A binder for this site faces a mixed chemical problem. The target, a ParB/Sulfiredoxin domain-containing protein from Eubacteriales, presents small and aliphatic residues along a helix, with loops nearby that bear polar groups and a tyrosine ring. A 63-residue minibinder must cover the nonpolar surface without stranding the polar groups. The consequences of each substitution are inferred from structure prediction, so structures and outcomes alike are computed, not measured.

Target sequence: MNYGTLTLARQYNDAGQIKEWLQLFLRNDGKNIALAEGLLLEEREYLGLMKLKLSLLKDVKQGTPEYLTDQNSIDYFWYVVENMKNNRCSWDMPPLIVQFANGIFYVNDGRHRLEMLRQVNADETDAVVWTTGDEDKQKFYTLIHERRLL

Starting binder: MSREKEILRIMFTLQMEGIPNDALQFLPANTPGAEDGLIEHSERARSGKELADAVLRHFYGMN

In silico complex, binder last:
Amino acid sequence: MNYGTLTLARQYNDAGQIKEWLQLFLRNDGKNIALAEGLLLEEREYLGLMKLKLSLLKDVKQGTPEYLTDQNSIDYFWYVVENMKNNRCSWDMPPLIVQFANGIFYVNDGRHRLEMLRQVNADETDAVVWTTGDEDKQKFYTLIHERRLL
Amino acid sequence: MSREKEILRIMFTLQMEGIPNDALQFLPANTPGAEDGLIEHSERARSGKELADAVLRHFYGMN
């Protein structure tokens, strides 16, 4: 089964099973085993599937081409982004994987998708949001209530 | 903890410090001795940031 679709992520989310979808996605279609394992190292709060404005989303450090100094890696990044742009209209694109930490939304998985979305001037995108600890959970709900982001 | 799980924990830490998965996922397969290097840097580093800086310097030539 292709786990990497928004349709399936939404079905799991509505069933209260977004954590299960996330593990299936990262280990299979997302191919980010390290993130899948890292999420299991301690208890996390899985805040769910939601729409977020792109302006809220942070790349964790640097833009990916500048961050990757090897030319083959840079070329492959842009190749993937270009393919995503060309296929976007027929694509049931999976949500981005986003950590909420200390008031900030960090994209953990989906950097190619994020770059594609920026290039086509998308205003918002679907994301699965997780956090660690009660403090950040409460900050999240305070932020959502004050800004009416959902 | 198995060597494979130790490498995955290191890679998770690096991803949390901002090194993208597409830079990391093929490093062991493409670079001889990369796993030993990752473990060695992990044993020396006192923080996730220090680990990320060491990995970028050693494997990506960033000073």
């Amino acid at each position: 089964m292709n786990y990497g679709t928004l349709t399936l992520a939404r079905q799991y989310n509505d069933a209260g099973q977004i954590k299960e979808w996330l593990q299936l996605f990262l280990r299979n279609d997302g191919k980010n085993i390290a993130l899948a394992e890292g999420l299991l190292l301690e208890e996390r709060e899985y805040l769910g599937l939601m729409k977020l404005k792109l302006s809220l989303l942070k790349d964790v450090k640097q833009g990916t081409p500048e961050y990757l100094t090897d030319q083959n890696s840079i070329d492959y990044f842009w190749y993937v982004v270009e393919n995503m742009k060309n296929n976007r209209c027929s694509w049931d694109m999976p949500p981005l994987i986003v950590q909420f930490a200390n008031g900030i939304f960090y994209v953990n998985d989906g950097r190619h998708r994020l770059e594609m979305l920026r290039q086509v001037n998308a205003d918002e995108t679907d994301a699965v949001v997780w956090t660690t600890g009660d403090e950040d959970k409460q900050k999240f709900y305070t932020l959502i209530h004050e800004r009416r982001l959902l | 903890m198995s060597r494979e799980k130790e490498i995955l924990r290191i890679m998770f830490t690096l991803q949390m410090e901002g090194i993208p998965n597409d830079a990391l996922q093929f490093l062991p397969a493409n670079t001889p001795g990369a796993e030993d290097g990752l473990i060695e840097h992990s044993e020396r580093a006192r923080s996730g940031k220090e680990l990320a800086d060491a990995v970028l310097r050693h494997f990506y030539g960033m000073n």

Initially, the binder's first helix lies along the target's Ile33 to Leu41, and the following loop reaches the target's Tyr67. Each candidate is made from, and compared with, the best design so far, called the parent.

## Candidate 1

I19T/N21Q alters the binder's Ile19, which rests against the target's Tyr67, and Asn21, which touches the target's Asn32 and hydrogen-bonds to the backbone of its Lys31. The pair is predicted to be severely damaging, and no reliable binding arrangement emerges. Threonine offers less nonpolar surface and glutamine extends the amide by one carbon, so either could be responsible.

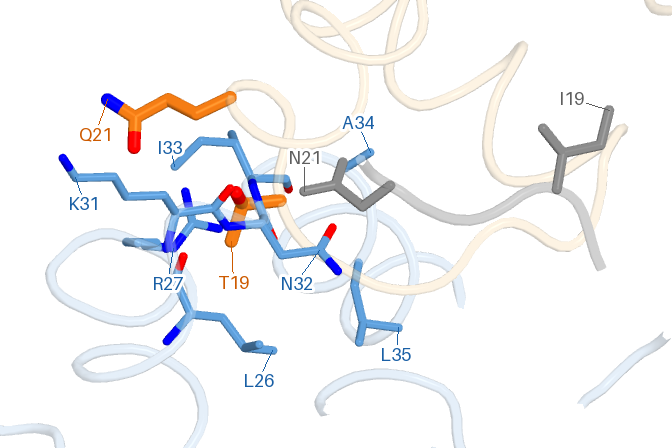
I19T/N21Q is overlaid on the parent's pose near the target's Lys31 and Asn32, with old side chains gray, new ones orange and target residues blue. These views use one predicted model apiece and draw its polar contacts as dashes; the text goes by what most predictions agree on, which may be fewer bonds.

## Candidate 2

In L8V/A23F/Y60R, the binder's Leu8 starts against the target's Ile33 and Ala34, Tyr60 grazes the target's Thr69, and Ala23 has no lasting partner. The candidate comes out behind in the prediction. The binder shifts, bringing Val8 to the target's Glu37 and Leu41 and breaking the hydrogen bond from its own Gln15 to the target's Asn32. Phe23 finds no partner and Arg60 makes only glancing contacts. The shorter valine may seat the helix less well.

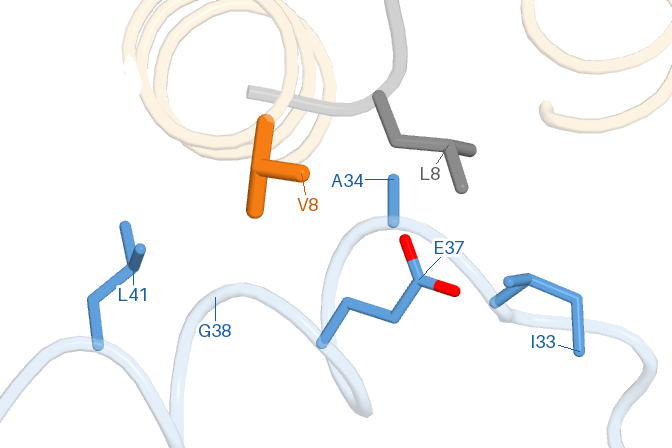
L8V is shown with the target's Ile33, Ala34, Glu37 and Leu41.

## Candidate 3

E17M/N21A replaces Glu17, which forms a salt bridge with the target's Lys61, and Asn21, the partner of the target's Lys31 backbone. It is predicted to destabilize the complex greatly. Met17 makes no steady contact, and Ala21 only brushes the target's Asn32. Neither side chain can reproduce the polar interaction it replaces, which probably explains the loss.

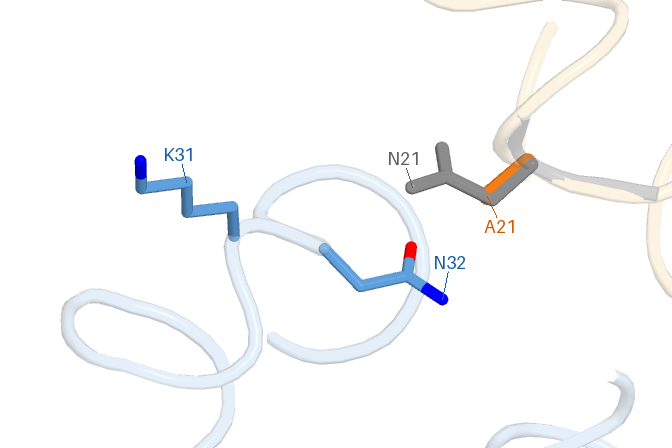
N21A appears beside the target's Lys31 and Asn32.

## Candidate 4

E17W/I19F/P20L changes the salt-bridging Glu17 along with Ile19 and Pro20, which both meet the target's Tyr67. Pro20 also touches the target's Arg111. The candidate falls far behind in the prediction, with no dependable pose. Three larger side chains may be more than this short stretch can accommodate together.

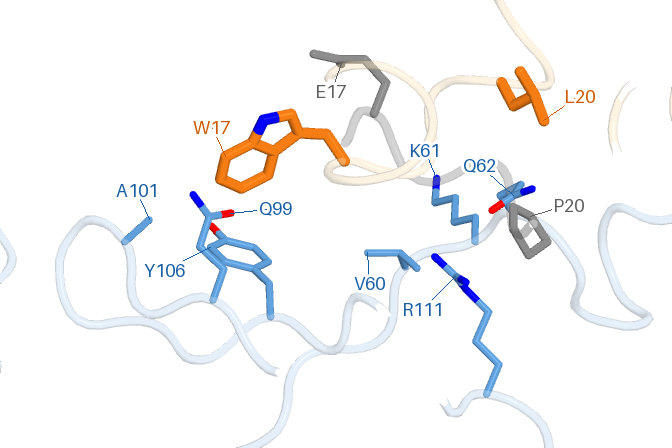
E17W and P20L are shown with the target's Lys61, Gln62 and Arg111.

## Candidate 5

M11L/N21S exchanges Met11, in slight contact with the target's Ala34, and the hydrogen-bonding Asn21. The prediction puts it behind the parent. Leu11 keeps the same slight contact, whereas Ser21 merely skims the target's Asn32 and Asp109. Serine is polar but probably too short to reach the target's Lys31 backbone, making position 21 the likelier cause.

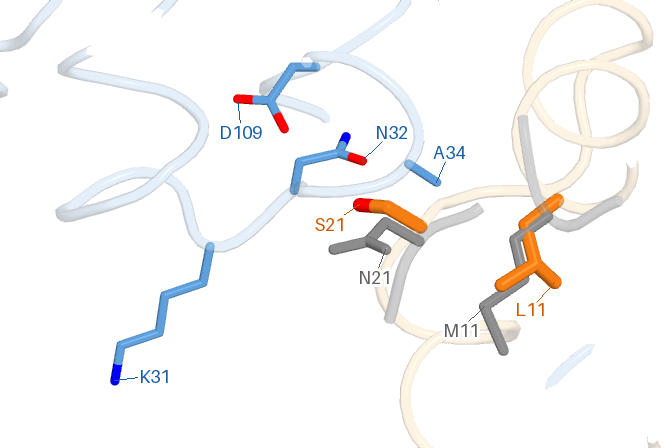
N21S and M11L are drawn with the target's Lys31, Asn32, Ala34 and Asp109.

## Candidate 6

E17Q/P20A/S42A neutralizes the partner of the target's Lys61, removes the proline lying against its Tyr67 and Arg111, and alters a binder serine outside the interface. The combination is predicted to be highly damaging. Gln17 only grazes the target's Gln62, Ala20 hardly reaches Tyr67, and Ala42 stays uninvolved. Giving up two interactions without replacing either is a plausible cause.

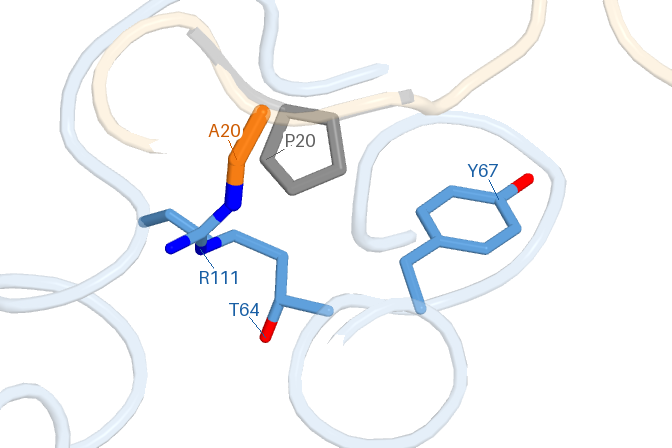
P20A is shown near the target's Thr64, Tyr67 and Arg111.

## Candidate 7

N21S/Y60A/M62L combines serine in place of the hydrogen-bonding Asn21 with two substitutions near the binder's end. There Tyr60 lightly touches the target's Thr69, and Met62 its Gln62 and Tyr67. Strong destabilization is predicted, and the binder has no well-defined placement. This is the fourth loss involving Asn21, which suggests that its amide matters, although it has never been changed alone.

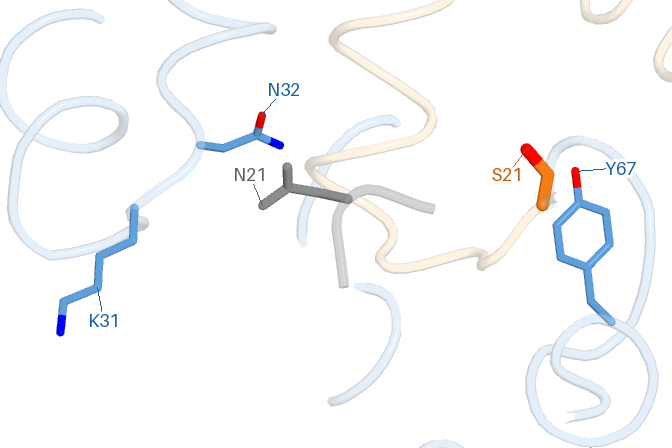
N21S is overlaid on the parent's pose beside the target's Lys31, Asn32 and Tyr67.

## Candidate 8

P20D/Q25R/Y60F replaces Pro20, which lies against the target's Tyr67 and Arg111, and two residues in marginal contact, Gln25 with the target's Lys31 and Tyr60 with its Thr69. The set is predicted to be advantageous and becomes the parent.

The backbone of Asp20 now hydrogen-bonds to the target's Tyr67, Phe60 settles against that tyrosine, and Arg25 lies along the target's Lys31. Proline lacks a backbone NH and restricts the chain, so replacing it may permit the new bond. That cannot be the whole explanation, since the candidates with alanine or leucine there lost ground. The gain belongs to the three substitutions together.

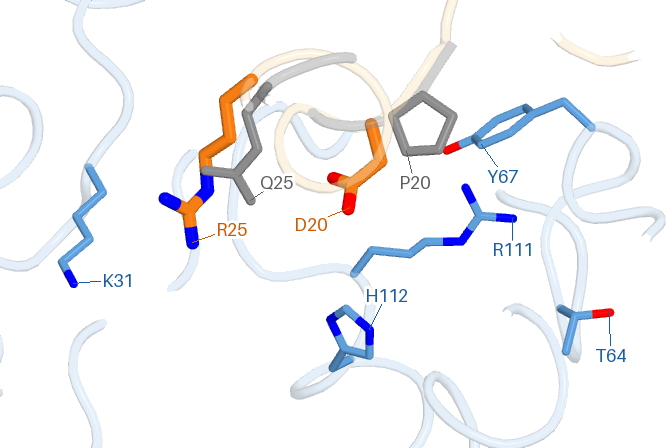
P20D and Q25R are shown with the target's Lys31, Tyr67, Arg111 and His112.

## Candidate 9

I19P/A23R/F60M changes three binder residues that all contact the target's Tyr67 in the new parent. It comes out far behind, and the prediction yields no trustworthy pose. Proline constrains the loop, arginine needs much more room than alanine, and methionine lacks a flat ring. Any of these could disturb the cluster around the tyrosine.

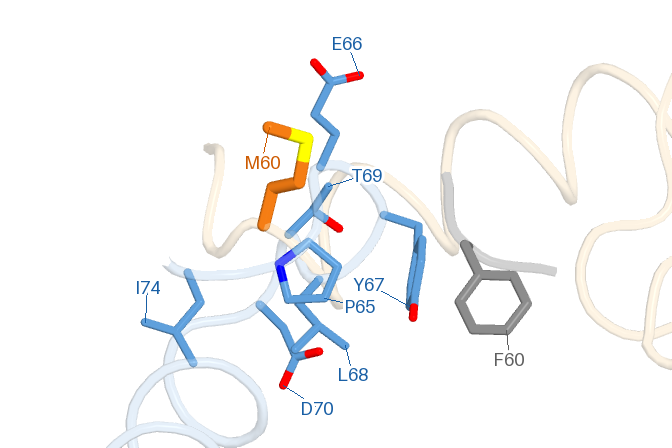
F60M is overlaid on the parent's pose near the target's Tyr67, Leu68 and Thr69.

## Candidate 10

A23D/M62R places charges at Ala23, which touches the target's Tyr67, and Met62, which touches its Glu66 and Tyr67. The pair is predicted to be very damaging in this parent. With no credible pose, there are no new contacts to explain the result, and it says little about either residue individually.

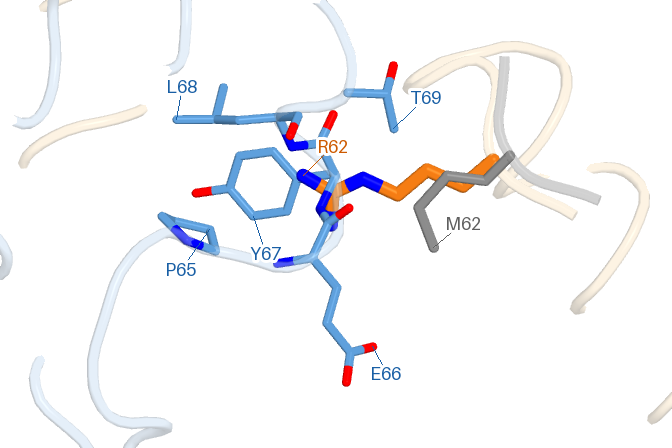
M62R is overlaid on the parent's pose beside the target's Glu66, Tyr67 and Thr69.

## Candidate 11

E17N/A23D/D53E again changes Ala23 beside the target's Tyr67. Asp53 has no steady partner, and neither does Glu17, whose original salt bridge is absent in this parent. The candidate is predicted to stabilize the complex, and all three substitutions are carried forward.

Asp23 keeps the contact with Tyr67 and adds a hydrogen bond, as suits a short carboxylate beside a tyrosine. The binder's Asp22 also gains contact with the target's His112, while Asn17 and Glu53 stay clear of the interface. The new bond is an appealing explanation, but A23D was also in candidate 10, so any benefit seems to depend on the surrounding sequence.

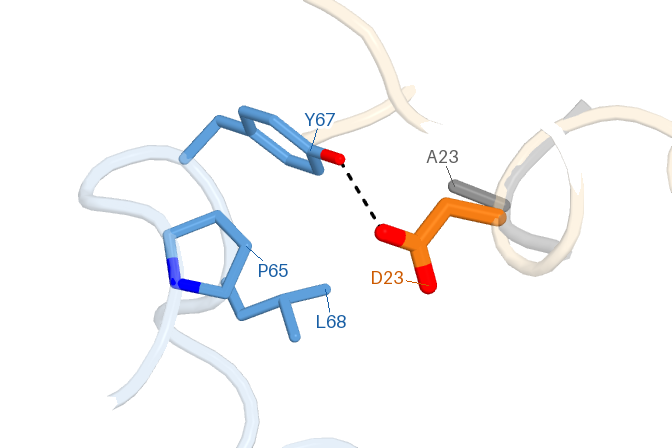
A23D appears with the target's Pro65, Tyr67 and Leu68.

## Candidate 12

P28L/M62R replaces Pro28, which has no regular target contact, and Met62, which now rests against only the target's Tyr67. It comes out ahead in the prediction and becomes the parent.

Arg62 hydrogen-bonds to the target's Thr69, something its guanidinium group does far more readily than methionine can. Leu28 makes no contact but might affect the binder's second helix. The binder's Arg25 now lies close to the like charge of the target's Lys31. Notably, Asp23 and Arg62, the pair from candidate 10, coexist here. The designs differ only at positions 17, 28 and 53, and direct contacts do not explain the reversal.

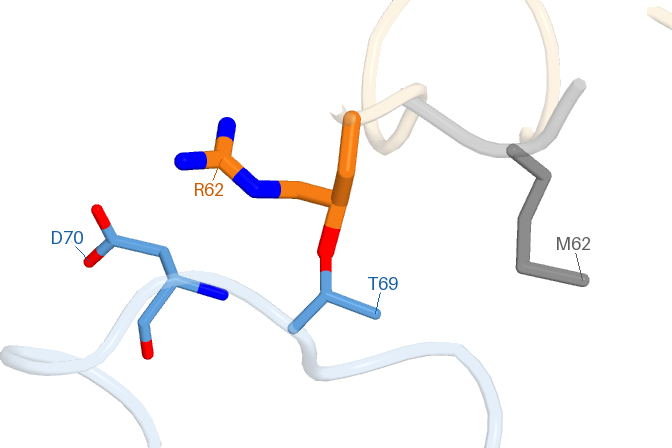
M62R is shown with the target's Thr69 and Asp70, with the old binder overlaid on the new pose.

## Candidate 13

F12Y/F60Y/R62M adds hydroxyls to Phe12, which covers the target's Leu35, Gly38 and Leu41, and to Phe60, beside the target's Tyr67. It also removes the arginine bonded to the target's Thr69. The set is predicted to be tolerated, with no clear gain, so the parent stays.

Tyr12 keeps the old contacts, adds the target's Ala34 and hydrogen-bonds to its Arg44. Tyr60 and Met62 both lie against Tyr67. Both aromatic positions appear to accept a hydroxyl, and the new bond may offset the one lost.

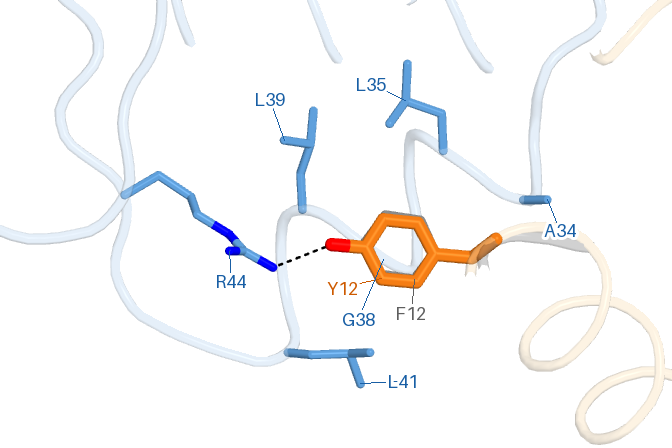
F12Y is drawn among the target's Ala34, Leu35, Gly38, Leu41 and Arg44.

## Candidate 14

M11F/I19V/D20F alters Met11, which grazes the target's Ala34, Ile19, which contacts its Tyr67, and Asp20, whose backbone bonds to that tyrosine. The prediction places it level with the parent, which is retained.

Phe11 meets Ala34 more fully, Val19 preserves the tyrosine contact, and Phe20 keeps the backbone bond while reaching the target's Arg111. The binder's Phe60 adds a backbone hydrogen bond to the target's Thr69. Valine probably serves because it is branched and nonpolar like isoleucine, and the bond at position 20 evidently needs no carboxylate. Extra contacts do not guarantee a predicted gain.

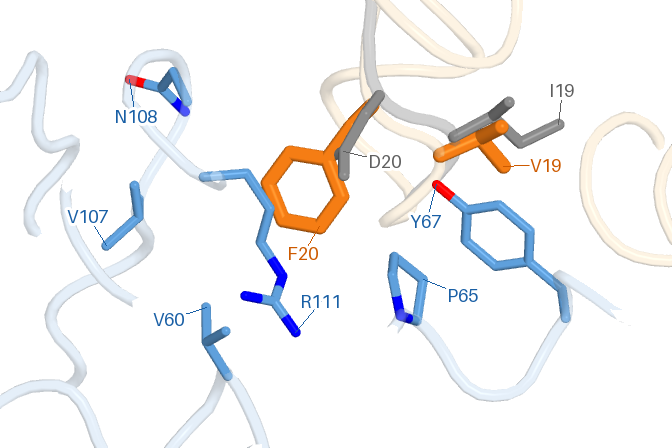
D20F and I19V are shown near the target's Pro65, Tyr67 and Arg111.

## Candidate 15

F12V/L56I replaces Phe12, over the target's Leu35, Gly38 and Leu41, and Leu56, against its Tyr67. A large destabilization is predicted, and no convincing pose remains. Glycine has no side chain and leaves a hollow on a helix, which a ring can probably fill better than valine. Isoleucine's different branching may also disturb the fit at position 56.

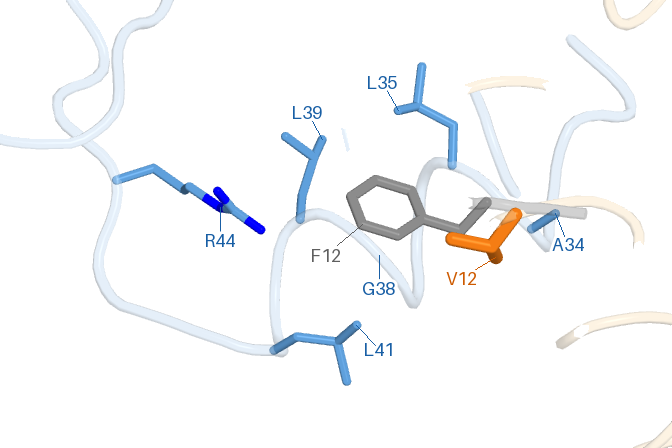
F12V appears with the target's Leu35, Gly38 and Leu41.

## Candidate 16

I19K/D23E/F60L changes three neighbors of the target's Tyr67, including Asp23, which hydrogen-bonds to it and also touches the target's Leu68. The candidate trails far behind in the prediction.

The pose shifts, and all three positions lose the tyrosine. Lys19 only brushes the target's Gln62 and Leu60 its Thr69, while the longer Glu23 bonds to the Thr69 backbone instead. The binder's Asp20 and Asp22 also lose their hydrogen bonds to the target's Tyr67 and His112, respectively. One new bond apparently cannot make up for dismantling this cluster.

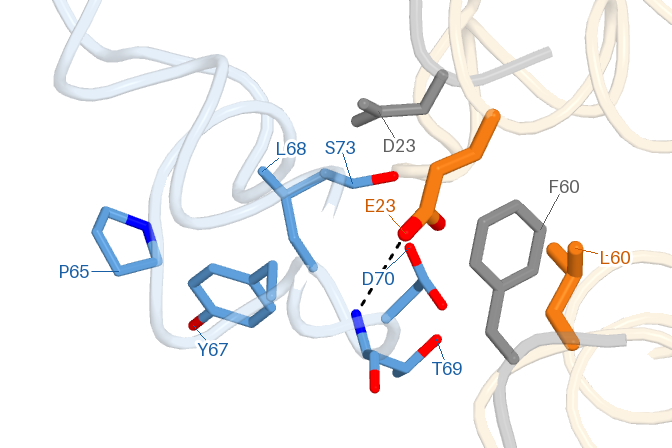
D23E and F60L are shown with the target's Tyr67, Leu68, Thr69 and Ser73.

## Candidate 17

R9Q/F12H/R25I replaces Arg9, against the target's Leu41, Phe12, over its Leu35, Gly38 and Leu41, and Arg25, alongside its Lys31. The effect is predicted to be heavily damaging. Gln9 keeps its contact, but His12 retains only Gly38 and Ile25 loses its partner. The binder's Asp22 also parts from the target's His112. Histidine is probably too small and polar to span the two leucines, and removing the like-charge pairing does not rescue the design.

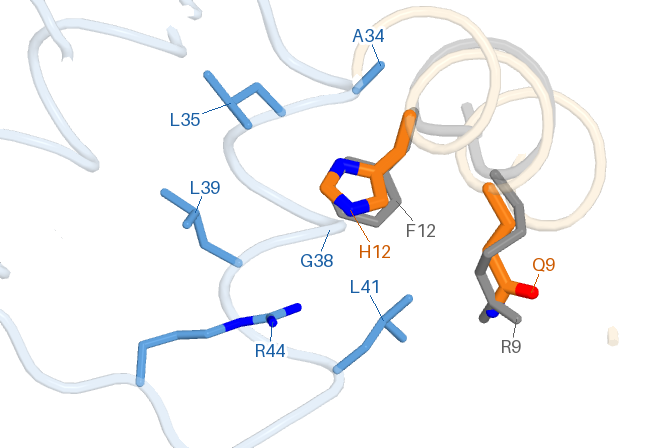
F12H and R9Q are drawn with the target's Leu35, Gly38 and Leu41.

## Candidate 18

F12H/D22H/R25L revisits Phe12 on the target's helix and Arg25 beside its Lys31, and replaces Asp22, which hydrogen-bonds to the target's His112. It comes out far behind in the prediction. His12 touches the target's Ala34 and Gly38 but again neither leucine. His22 meets His112 without the hydrogen bond, and Leu25 scarcely reaches Lys31. The result supports a large ring at position 12, although both histidine candidates also lack Arg25.

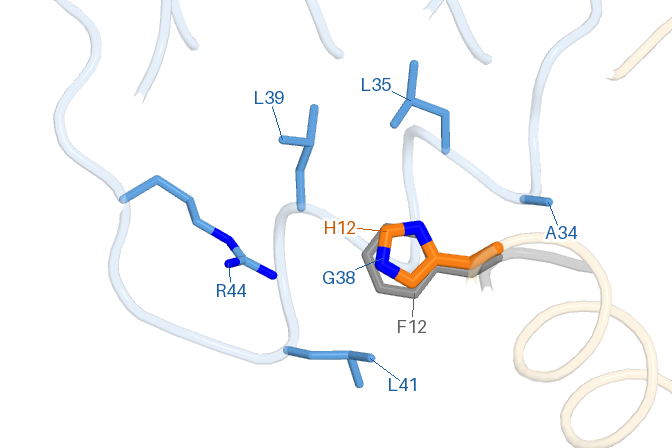
F12H is shown beside the target's Ala34, Leu35, Gly38 and Leu41.

## What the target wants

The best design is candidate 12, which carries E17N/P20D/A23D/Q25R/P28L/D53E/Y60F/M62R. It comes out far ahead of the starting binder in the prediction, and its interface is modelled with confidence.

Final binder: MSREKEILRIMFTLQMNGIDNDDLRFLLANTPGAEDGLIEHSERARSGKELAEAVLRHFFGRN

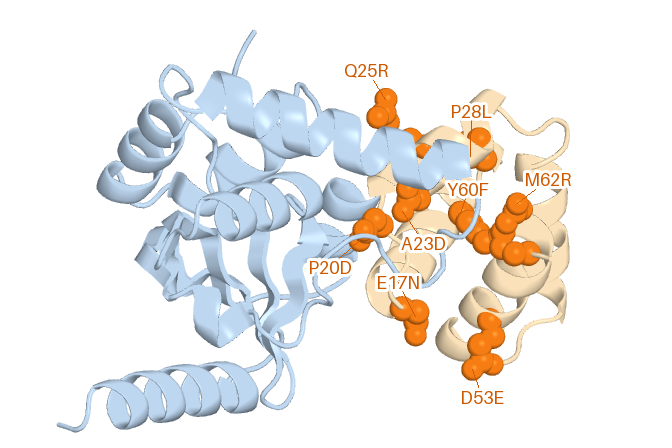
The final complex shows the target in pale blue and the binder in pale orange, with side chains that differ from the start as orange spheres.

The predictions favor a binder that holds two nonpolar patches, though the role of each position is inferred from combined substitutions. On the target's helix, they favor phenylalanine or tyrosine at binder position 12, across the target's Leu35, Gly38 and Leu41, with Leu8 against its Ile33 and Ala34. Around the target's Tyr67, they favor isoleucine or valine at binder position 19, leucine at 56 and an aromatic ring at 60.

Polar contacts appear to depend on reach. The favored arrangement has the binder's Asn21 bonded to the target's Lys31 backbone, Gln15 to Asn32, Asp22 to His112, and both Asp23 and the backbone of residue 20 to Tyr67. Position 20 accepts aspartate or phenylalanine. The binder's Arg25 is retained despite the nearby positive charge, while the bond from Arg62 to the target's Thr69 seems replaceable.

The predictions argue against replacing Asn21, putting valine or histidine at position 12, making position 19 polar, or removing the ring at position 60. Above all, they disfavor combinations that strip several contacts from the target's Tyr67.